# Substitutions in a minibinder against an actinomycete deaminase

The target is a CMP/dCMP-type deaminase domain-containing protein from Actinomycetes.

Target sequence: MSDLEHLSLAVELAYRCPPSASAFSVGAVLARPDGPVLARGFSRGEQPQDHAEEVALRHAPGDLDGVTVYSSLEPCGRRASRPRTCAELIVAAGIRRVVYAWEEPSLFVEGRGAEVLRAAGVEVLVVDSLAARARAANAHLLTD

Starting binder sequence: MKRRILRAIKENPEEVIPNLRDSGYEKLAEEVKAFAEIYQKGETPSPEETEEILDKMLGVWPLR

This is the structural model for those sequences.
């Protein structure tokens, strides 16, 4: 599966999240280039405040060399309920590449995940062609 | 978007408040809690209180 196909799977996982009136619905996939899905997760998938990326990492195999994280939304760079943000977990796992469809839209959010990732030398790619589909999973939060 | 935010605070404060805290917005979480409690008493916050809360929430919406 290509980057586009893996990211498309991550975006479709966002539609499987338990409903929320306030929080993003996000999906995540871990895979190597042209490889099978190694792990996956989605928001609130196991615990009420789970983020997609931490769920996917929780179920990842021990060897993550050459693995890319695919997420429907920019991994979080700010968090209080966990010792590390999703961006920090990705860095700590030794992952060197992240692909996502949609940047964090909030105007005043400090500590952007992409900034944390890039500062650690992680390659960050945005695939805009899937952004509308990622936003649609969250349309109930974005319109009156 | 403000109508959506107001609805979430009125109808789902038990989600909104912990999610604000998870993102590190503890002061805003306490303000939203107090705001939501006005509705729970069957009252309506003033227009000034409502606008102040919604302006703050708009800057961080949606939550994680």
């Amino acid at each position: 599966m290509s980057d586009l196909e893996h990211l498309s799977l991550a975006v479709e996982l966002a539609y499987r999240c338990p409903p929320s009136a306030s929080a993003f619905s996000v999906g995540a996939v871990l895979a190597r280039p042209d490889g099978p899905v190694l792990a996956r997760g989605f928001s609130r998938g196991e615990q009420p405040q789970d983020h997609a990326e931490e769920v996917a990492l929780r179920h990842a195999p021990g060897d993550l060399d050459g693995v890319t994280v695919y997420s429907s939304l920019e991994p979080c760079g700010r968090r209080a309920s966990r010792p590390r943000t999703c961006a920090e977990l990705i860095v700590a796992a030794g992952i060197r590449r992240v692909v996502y469809a949609w940047e964090e839209p909030s105007l005043f959010v400090e500590g952007r995940g992409a900034e944390v990732l890039r500062a650690a030398g992680v390659e960050v790619l945005v695939v805009d062609s899937l952004a509308a589909r990622a936003r649609a999973a969250n349309a109930h939060l974005l319109t009156d | 978007m403000k109508r959506r935010i107001l609805r979430a605070i009125k109808e789902n404060p038990e989600e909104v408040i912990p999610n604000l805290r998870d993102s590190g917005y503890e002061k805003l979480a306490e303000e939203v809690k107090a705001f939501a409690e006005i509705y729970q008493k069957g009252e309506t916050p003033s227009p000034e209180e409502t606008e102040e809360i919604l302006d703050k929430m708009l800057g961080v919406w949606p939550l994680r």

All structures and binding changes here are computed predictions, not laboratory measurements.

## Step 1: G59S + P62K

Predicted binding to the target after G59S + P62K is sharply reduced. In the starting binder, Gly59 ends helix 4 and makes a main-chain hydrogen bond with target Phe108, while Pro62 in the tail rests against target Phe24, Leu141 and Leu142. The variant has no reliable docked position. A charged lysine plausibly suits that hydrophobic patch poorly, though the serine may also contribute. Both substitutions are dropped.

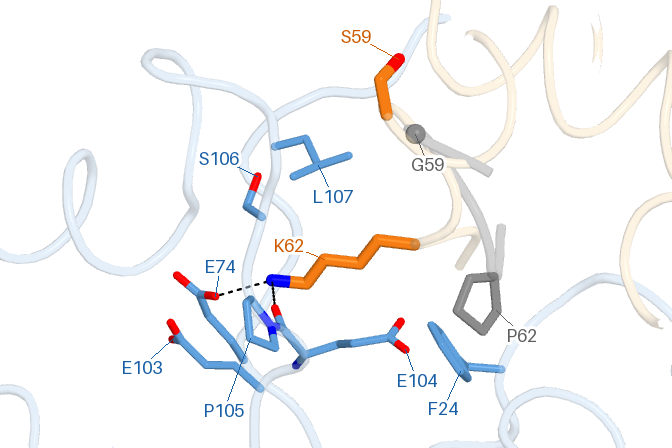
P62K and G59S near target Phe24, Glu104 and Ser106, with old side chains in gray, new ones in orange and target residues in blue. In every panel, a dashed line is a polar contact in that particular model; the text follows the consensus of the predictions, so the two can differ.

## Step 2: K2N + E15I

Modelled binding after K2N + E15I deteriorates severely. Binder Lys2 only grazes target Asp144, but Glu15, in helix 2, lies against target Ser20 and hydrogen-bonds to the backbone of Ala21. Isoleucine cannot make that side-chain bond, making it the likelier culprit, although the model finds no dependable placement to check. The starting design remains the parent.

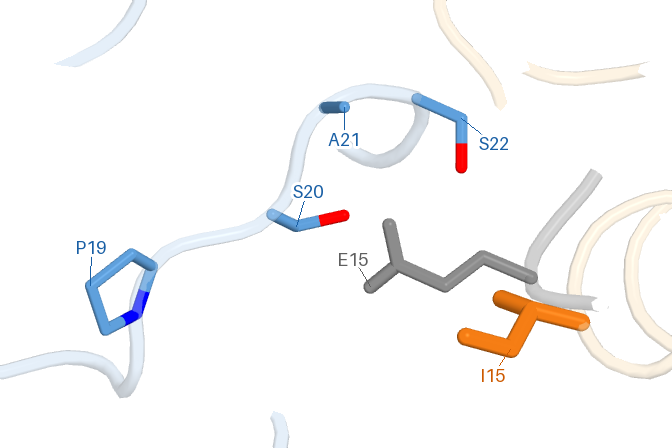
E15I beside target Pro19, Ser20, Ala21 and Ser22.

## Step 3: R3K

Grafting R3K onto the parent leaves its predicted grip about the same. Binder Arg3, in helix 1, leans on target Asp144 and bonds to it through the main chain. Lysine keeps the positive charge and the packing but loses the hydrogen bond, apparently at little cost. The parent keeps Arg3.

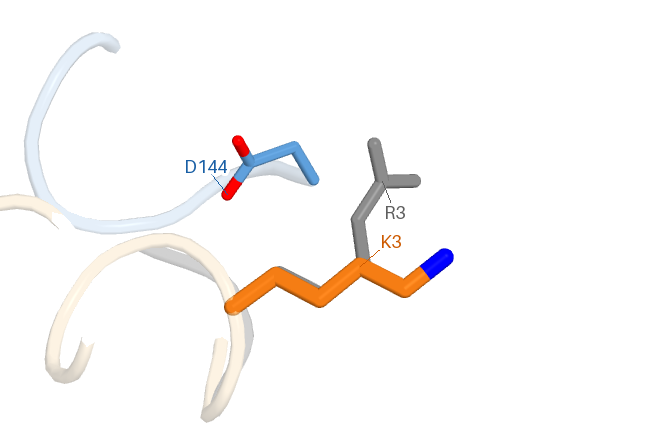
R3K next to target Asp144.

## Step 4: M1P

The expected effect of M1P is stronger binding. The binder's first residue touches target Leu142 as either methionine or proline, and the substitution removes a backbone hydrogen bond to target Asp144. These contacts do not explain the gain, though the rigid ring may steady the start of helix 1. This variant becomes the parent.

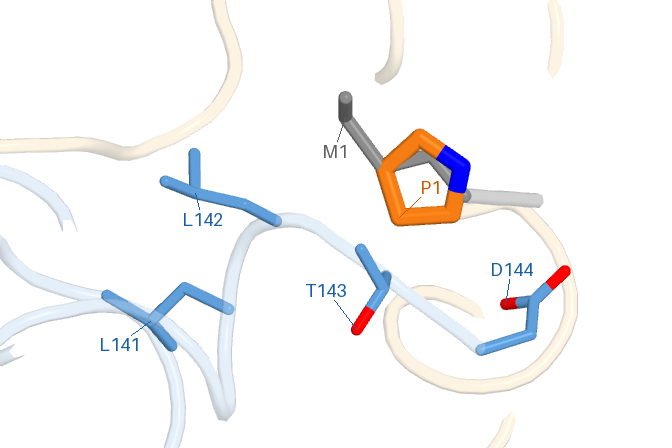
M1P alongside target Leu141, Leu142, Thr143 and Asp144.

## Step 5: P1M + N12H + R64Q

With P1M + N12H + R64Q, the binder is predicted to bind less readily. Met1 regains its bond to target Asp144, and His12 touches target Ala21 as Asn12 does.

The parent's terminal Arg64 occupies a pocket of target Phe24, His51, Leu73 and Cys76, bonding to the Glu74 backbone and forming a salt bridge with Glu104. Glutamine loses the His51 contact and trades the salt bridge for a hydrogen bond. That may matter, but undoing the favorable Pro1 could also account for the decline. None of the three is kept.

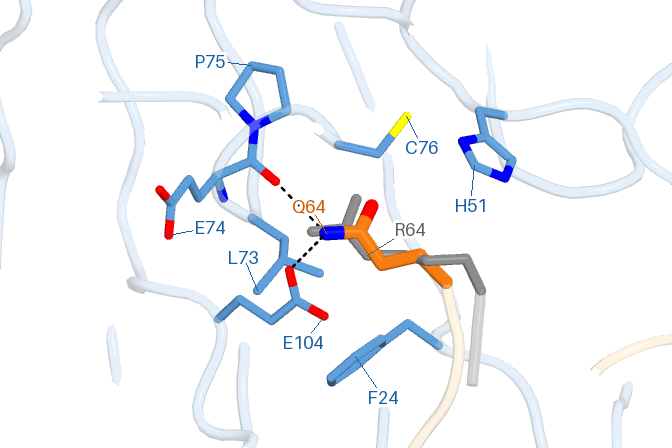
R64Q among target Phe24, His51, Leu73, Glu74, Cys76 and Glu104.

## Step 6: D22T + G59Q + L63Y

For predicted binding, D22T + G59Q + L63Y is strongly detrimental, and no credible complex emerges. All three binder positions normally make backbone-to-backbone hydrogen bonds: Asp22 in helix 2 with target Ala80, Gly59 with target Phe108, and Leu63 in the tail with target Ser22 and Phe24. Such bonds need a close approach, which branched or bulkier side chains could obstruct. The responsible substitution is unknown, and the parent stands.

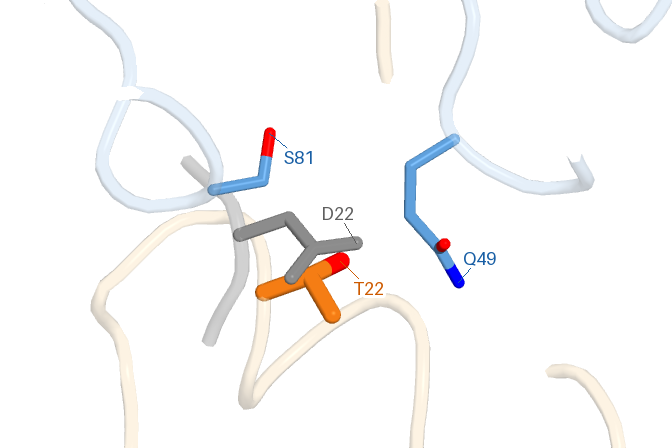
D22T near target Gln49 and Ser81.

## Step 7: D22A + P62V + L63A

Computed binding after D22A + P62V + L63A is greatly reduced, with no trustworthy pose. Alanine trims binder Asp22, which lies against target Gln49 and Ser81, and Leu63, which covers target Ser22. Valine keeps position 62 hydrophobic but lacks the ring that restrains the backbone. Lost packing and a looser tail are both plausible causes, and the set is discarded.

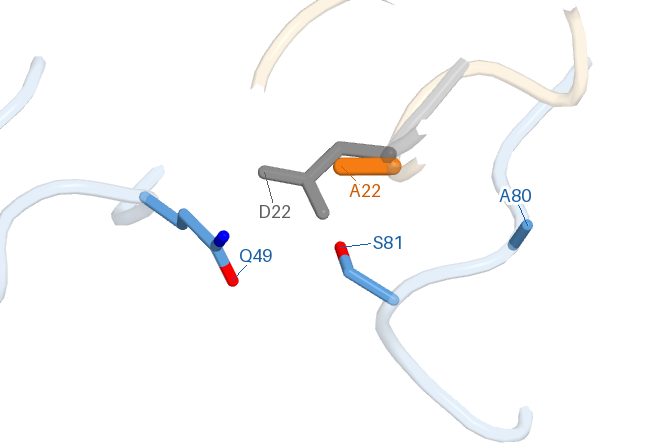
D22A near target Gln49, Ala80 and Ser81, with the variant overlaid on the parent's pose.

## Step 8: P62Y + R64Q

Binding by this binder after P62Y + R64Q deteriorates steeply in the prediction, leaving its placement uncertain. Gln64 still allows a docked complex in step 5, so suspicion falls on Tyr62. The patch formed by target Phe24, Leu141 and Leu142 may need proline's compact, rigid shape, which lysine, valine and tyrosine all lack. The parent is unchanged.

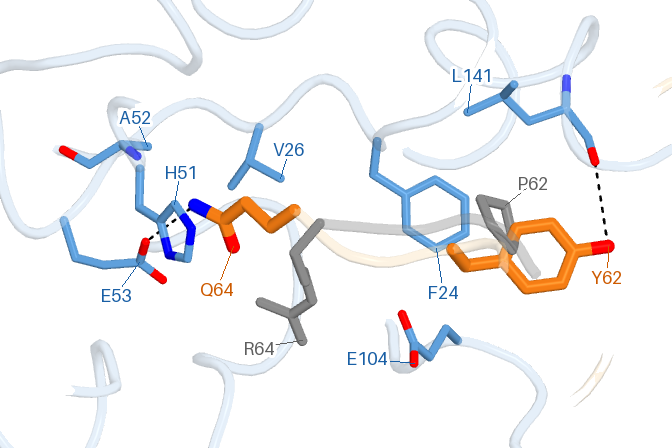
R64Q and P62Y near target Phe24, His51, Glu104 and Leu141.

## Step 9: R64F

Introducing R64F leaves the modelled grip essentially unchanged. Phenylalanine gives up the salt bridge to target Glu104 and the bond to the Glu74 backbone. It retains contact with target Phe24, His51, Leu73 and Cys76, and also packs against Arg78 and Glu104. Nearby, a hydrogen bond to target Arg78 shifts from binder Gly24 to Tyr25.

Aromatic packing seems to offset the lost polar bonds, so the pocket apparently does not require a positive charge. Arg64 stays for this step.

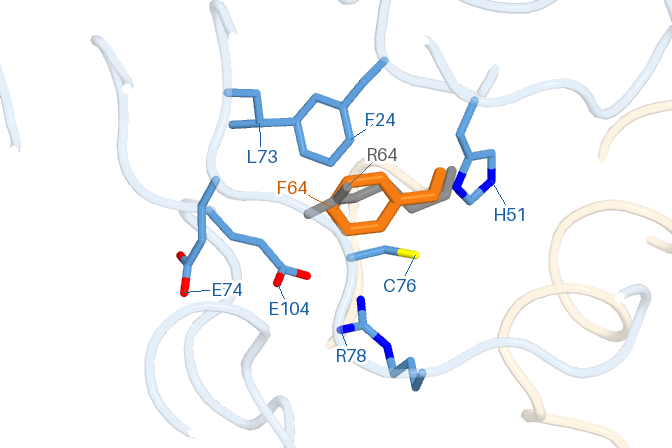
R64F surrounded by target Phe24, His51, Leu73, Cys76, Arg78 and Glu104.

## Step 10: E15D + R64H

The predicted effect of E15D + R64H is that binding gets stronger. Binder Asp15 preserves all the contacts that Glu15 has in this parent, including hydrogen bonds to the side chains of target Ser20 and Ser22 and the backbones of Ala21 and Ser22. His64 fills the same pocket as arginine, replacing the Glu104 salt bridge with a hydrogen bond and losing the Glu74 bond.

Elsewhere, binder Asn19, Tyr25 and Pro62 gain hydrogen bonds to target Ser20, Arg78 and Ser106, respectively, while Pro1 leaves target Leu142. A shorter acid may hold the serine loop with less flexibility, and histidine combines ring packing with polarity, but their contributions cannot be separated. Both are carried forward.

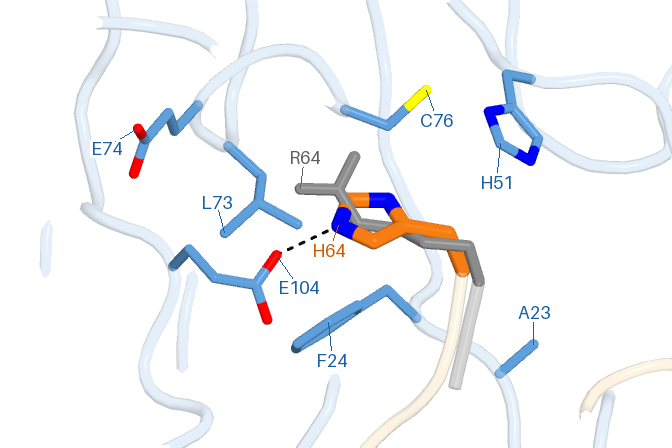
R64H amid target Phe24, His51, Leu73, Glu74, Cys76 and Glu104.

## Step 11: R4N + L63I

Carrying R4N + L63I, the binder is expected to bind less readily. Binder Arg4, in helix 1, packs against target His140 and Leu141 and bonds to the His140 backbone and, through its own main chain, to Asp144. The shorter asparagine bonds to the backbones of target His140 and Thr143 but loses the packing and the Asp144 bond.

Ile63 retains leucine's contacts and adds target Ala23. However, binder Gly59 loses its bond to target Phe108, and Trp61 and Pro62 lose theirs to Ser106. Shortening residue 4 looks the more likely cause, though it is not tested alone. The pair is rejected.

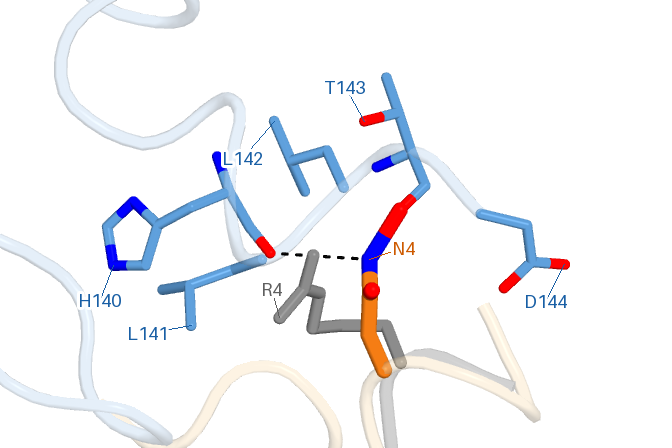
R4N beside target residues His140 through Asp144.

## Step 12: P62E + L63H

For binding to the target, P62E + L63H is predicted to be highly detrimental, and the model cannot place the binder with confidence. Glutamate would bring a charge to the hydrophobic patch at target Phe24, Leu141 and Leu142. Histidine could also disturb the main-chain pairing of binder residue 63 with target Ser22 and Phe24. Neither is adopted.

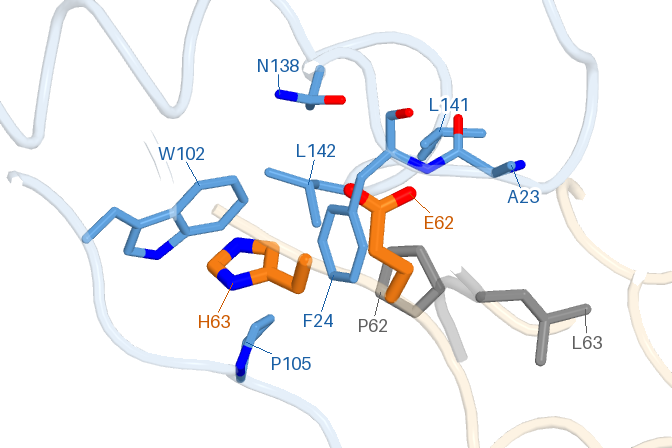
P62E and L63H near target Ala23, Phe24, Leu141 and Leu142, with the variant superimposed on the parent's pose.

## Step 13: K27D + V60L + L63I

Predicted binding after K27D + V60L + L63I is improved. Binder position 27, in helix 3, has no persistent target contact with either side chain. In helix 4, Leu60 brushes target Val109 as well as the Ser106 that valine reaches. Ile63 maintains the pairing with target Ser22 and Phe24.

Binder Asp22 gains a main-chain bond with target Ser81, and Gly59 takes over bonding to target Ser106 from Trp61 and Pro62. Binder His64 stops packing on target His51. These mixed shifts single out no cause, but isoleucine is evidently acceptable here, which strengthens the case against Asn4 in step 11. All three enter the parent.

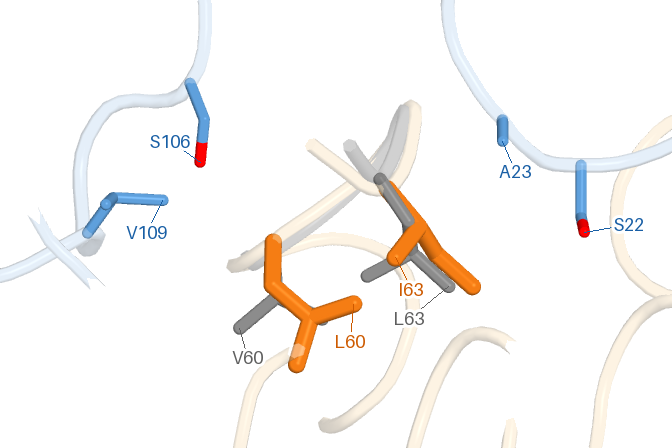
L63I and V60L near target Ser22, Ala23, Ser106 and Val109.

## Step 14: R21K

Modelled binding after R21K remains comparable. Binder residue 21, in helix 2, only skims target Ala80 as either arginine or lysine. A swap that conserves charge at the edge of the interface would be expected to matter little. Arg21 is retained.

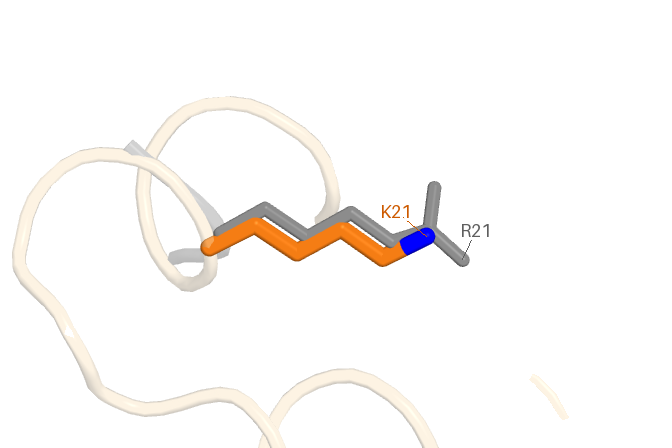
R21K, with no target residue close enough to be drawn.

## Step 15: H64W

Placing H64W on the parent loosens its predicted grip. Binder His64 hydrogen-bonds to target Glu104 and, through its backbone, to His51. Tryptophan loses both bonds and the packing against Pro75 and Glu104. It still touches target Phe24, Leu73 and Cys76, and now reaches Val109, Arg112 and the Glu74 backbone. Since phenylalanine is tolerated in step 9, the double ring may simply be too bulky to sit the same way. His64 stays.

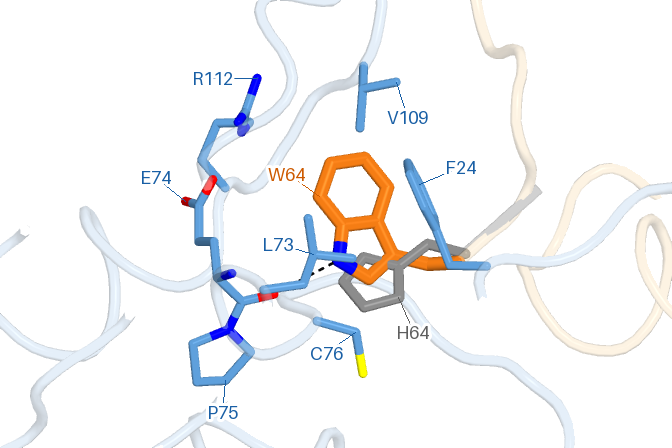
H64W among target Phe24, Leu73, Glu74, Cys76, Val109 and Arg112.

## Step 16: L60I

The computed effect of L60I is that binding gets neither stronger nor weaker. Binder Leu60 lightly touches target Ser106 and Val109, whereas isoleucine packs more definitely on Val109 alone. This peripheral site seems to accept either isomer, and the parent keeps leucine.

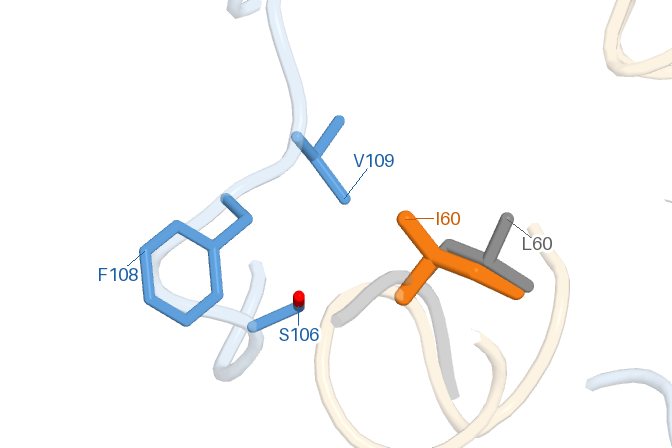
L60I near target Ser106, Phe108 and Val109.

## The resulting design

The best design comes from step 13 and carries M1P + E15D + K27D + V60L + L63I + R64H. It is predicted to bind far better than the starting binder, with a confidently modelled interface.

Final binder sequence: PKRRILRAIKENPEDVIPNLRDSGYEDLAEEVKAFAEIYQKGETPSPEETEEILDKMLGLWPIH

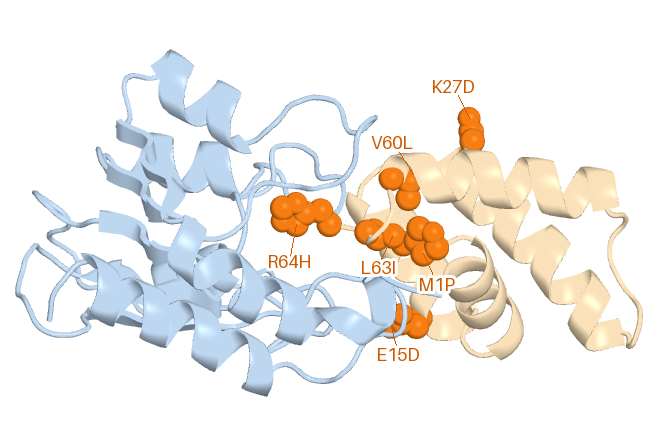
The final complex, with the target in pale blue, the binder in pale orange and side chains that differ from the start as orange spheres.

## What this target wants

The predictions favor a binder tail that lies closely along the target. Gly59 bonds to target Ser106 and Phe108, Trp61 bridges Ser22 and Leu141, and Pro62 sits on Phe24, Leu141 and Leu142. Position 63 suits leucine or isoleucine, with its backbone paired to target Ser22 and Phe24. The pocket beside target Glu104 accepts arginine, phenylalanine or histidine at position 64, with histidine in the best design.

In helix 2, the models favor an acid at position 15 for the target's Ser20–Ser22 loop, supported by Asn19, and Asp22 against target Gln49, Ala80 and Ser81. At the binder's N-terminus, they favor Pro1 and the long Arg4 side chain across target His140 and Leu141. Positions 3, 21 and 60 tolerate conservative swaps.

The predictions argue against tryptophan at position 64 and, above all, against replacing Pro62, since every variant lacking it loses a reliable pose. Changes to Gly59 or Asp22, a hydrophobic residue at 15, a short one at 4, and alanine or aromatics at 63 also look unfavorable. Apart from Trp64, all these warnings rest on combined substitutions.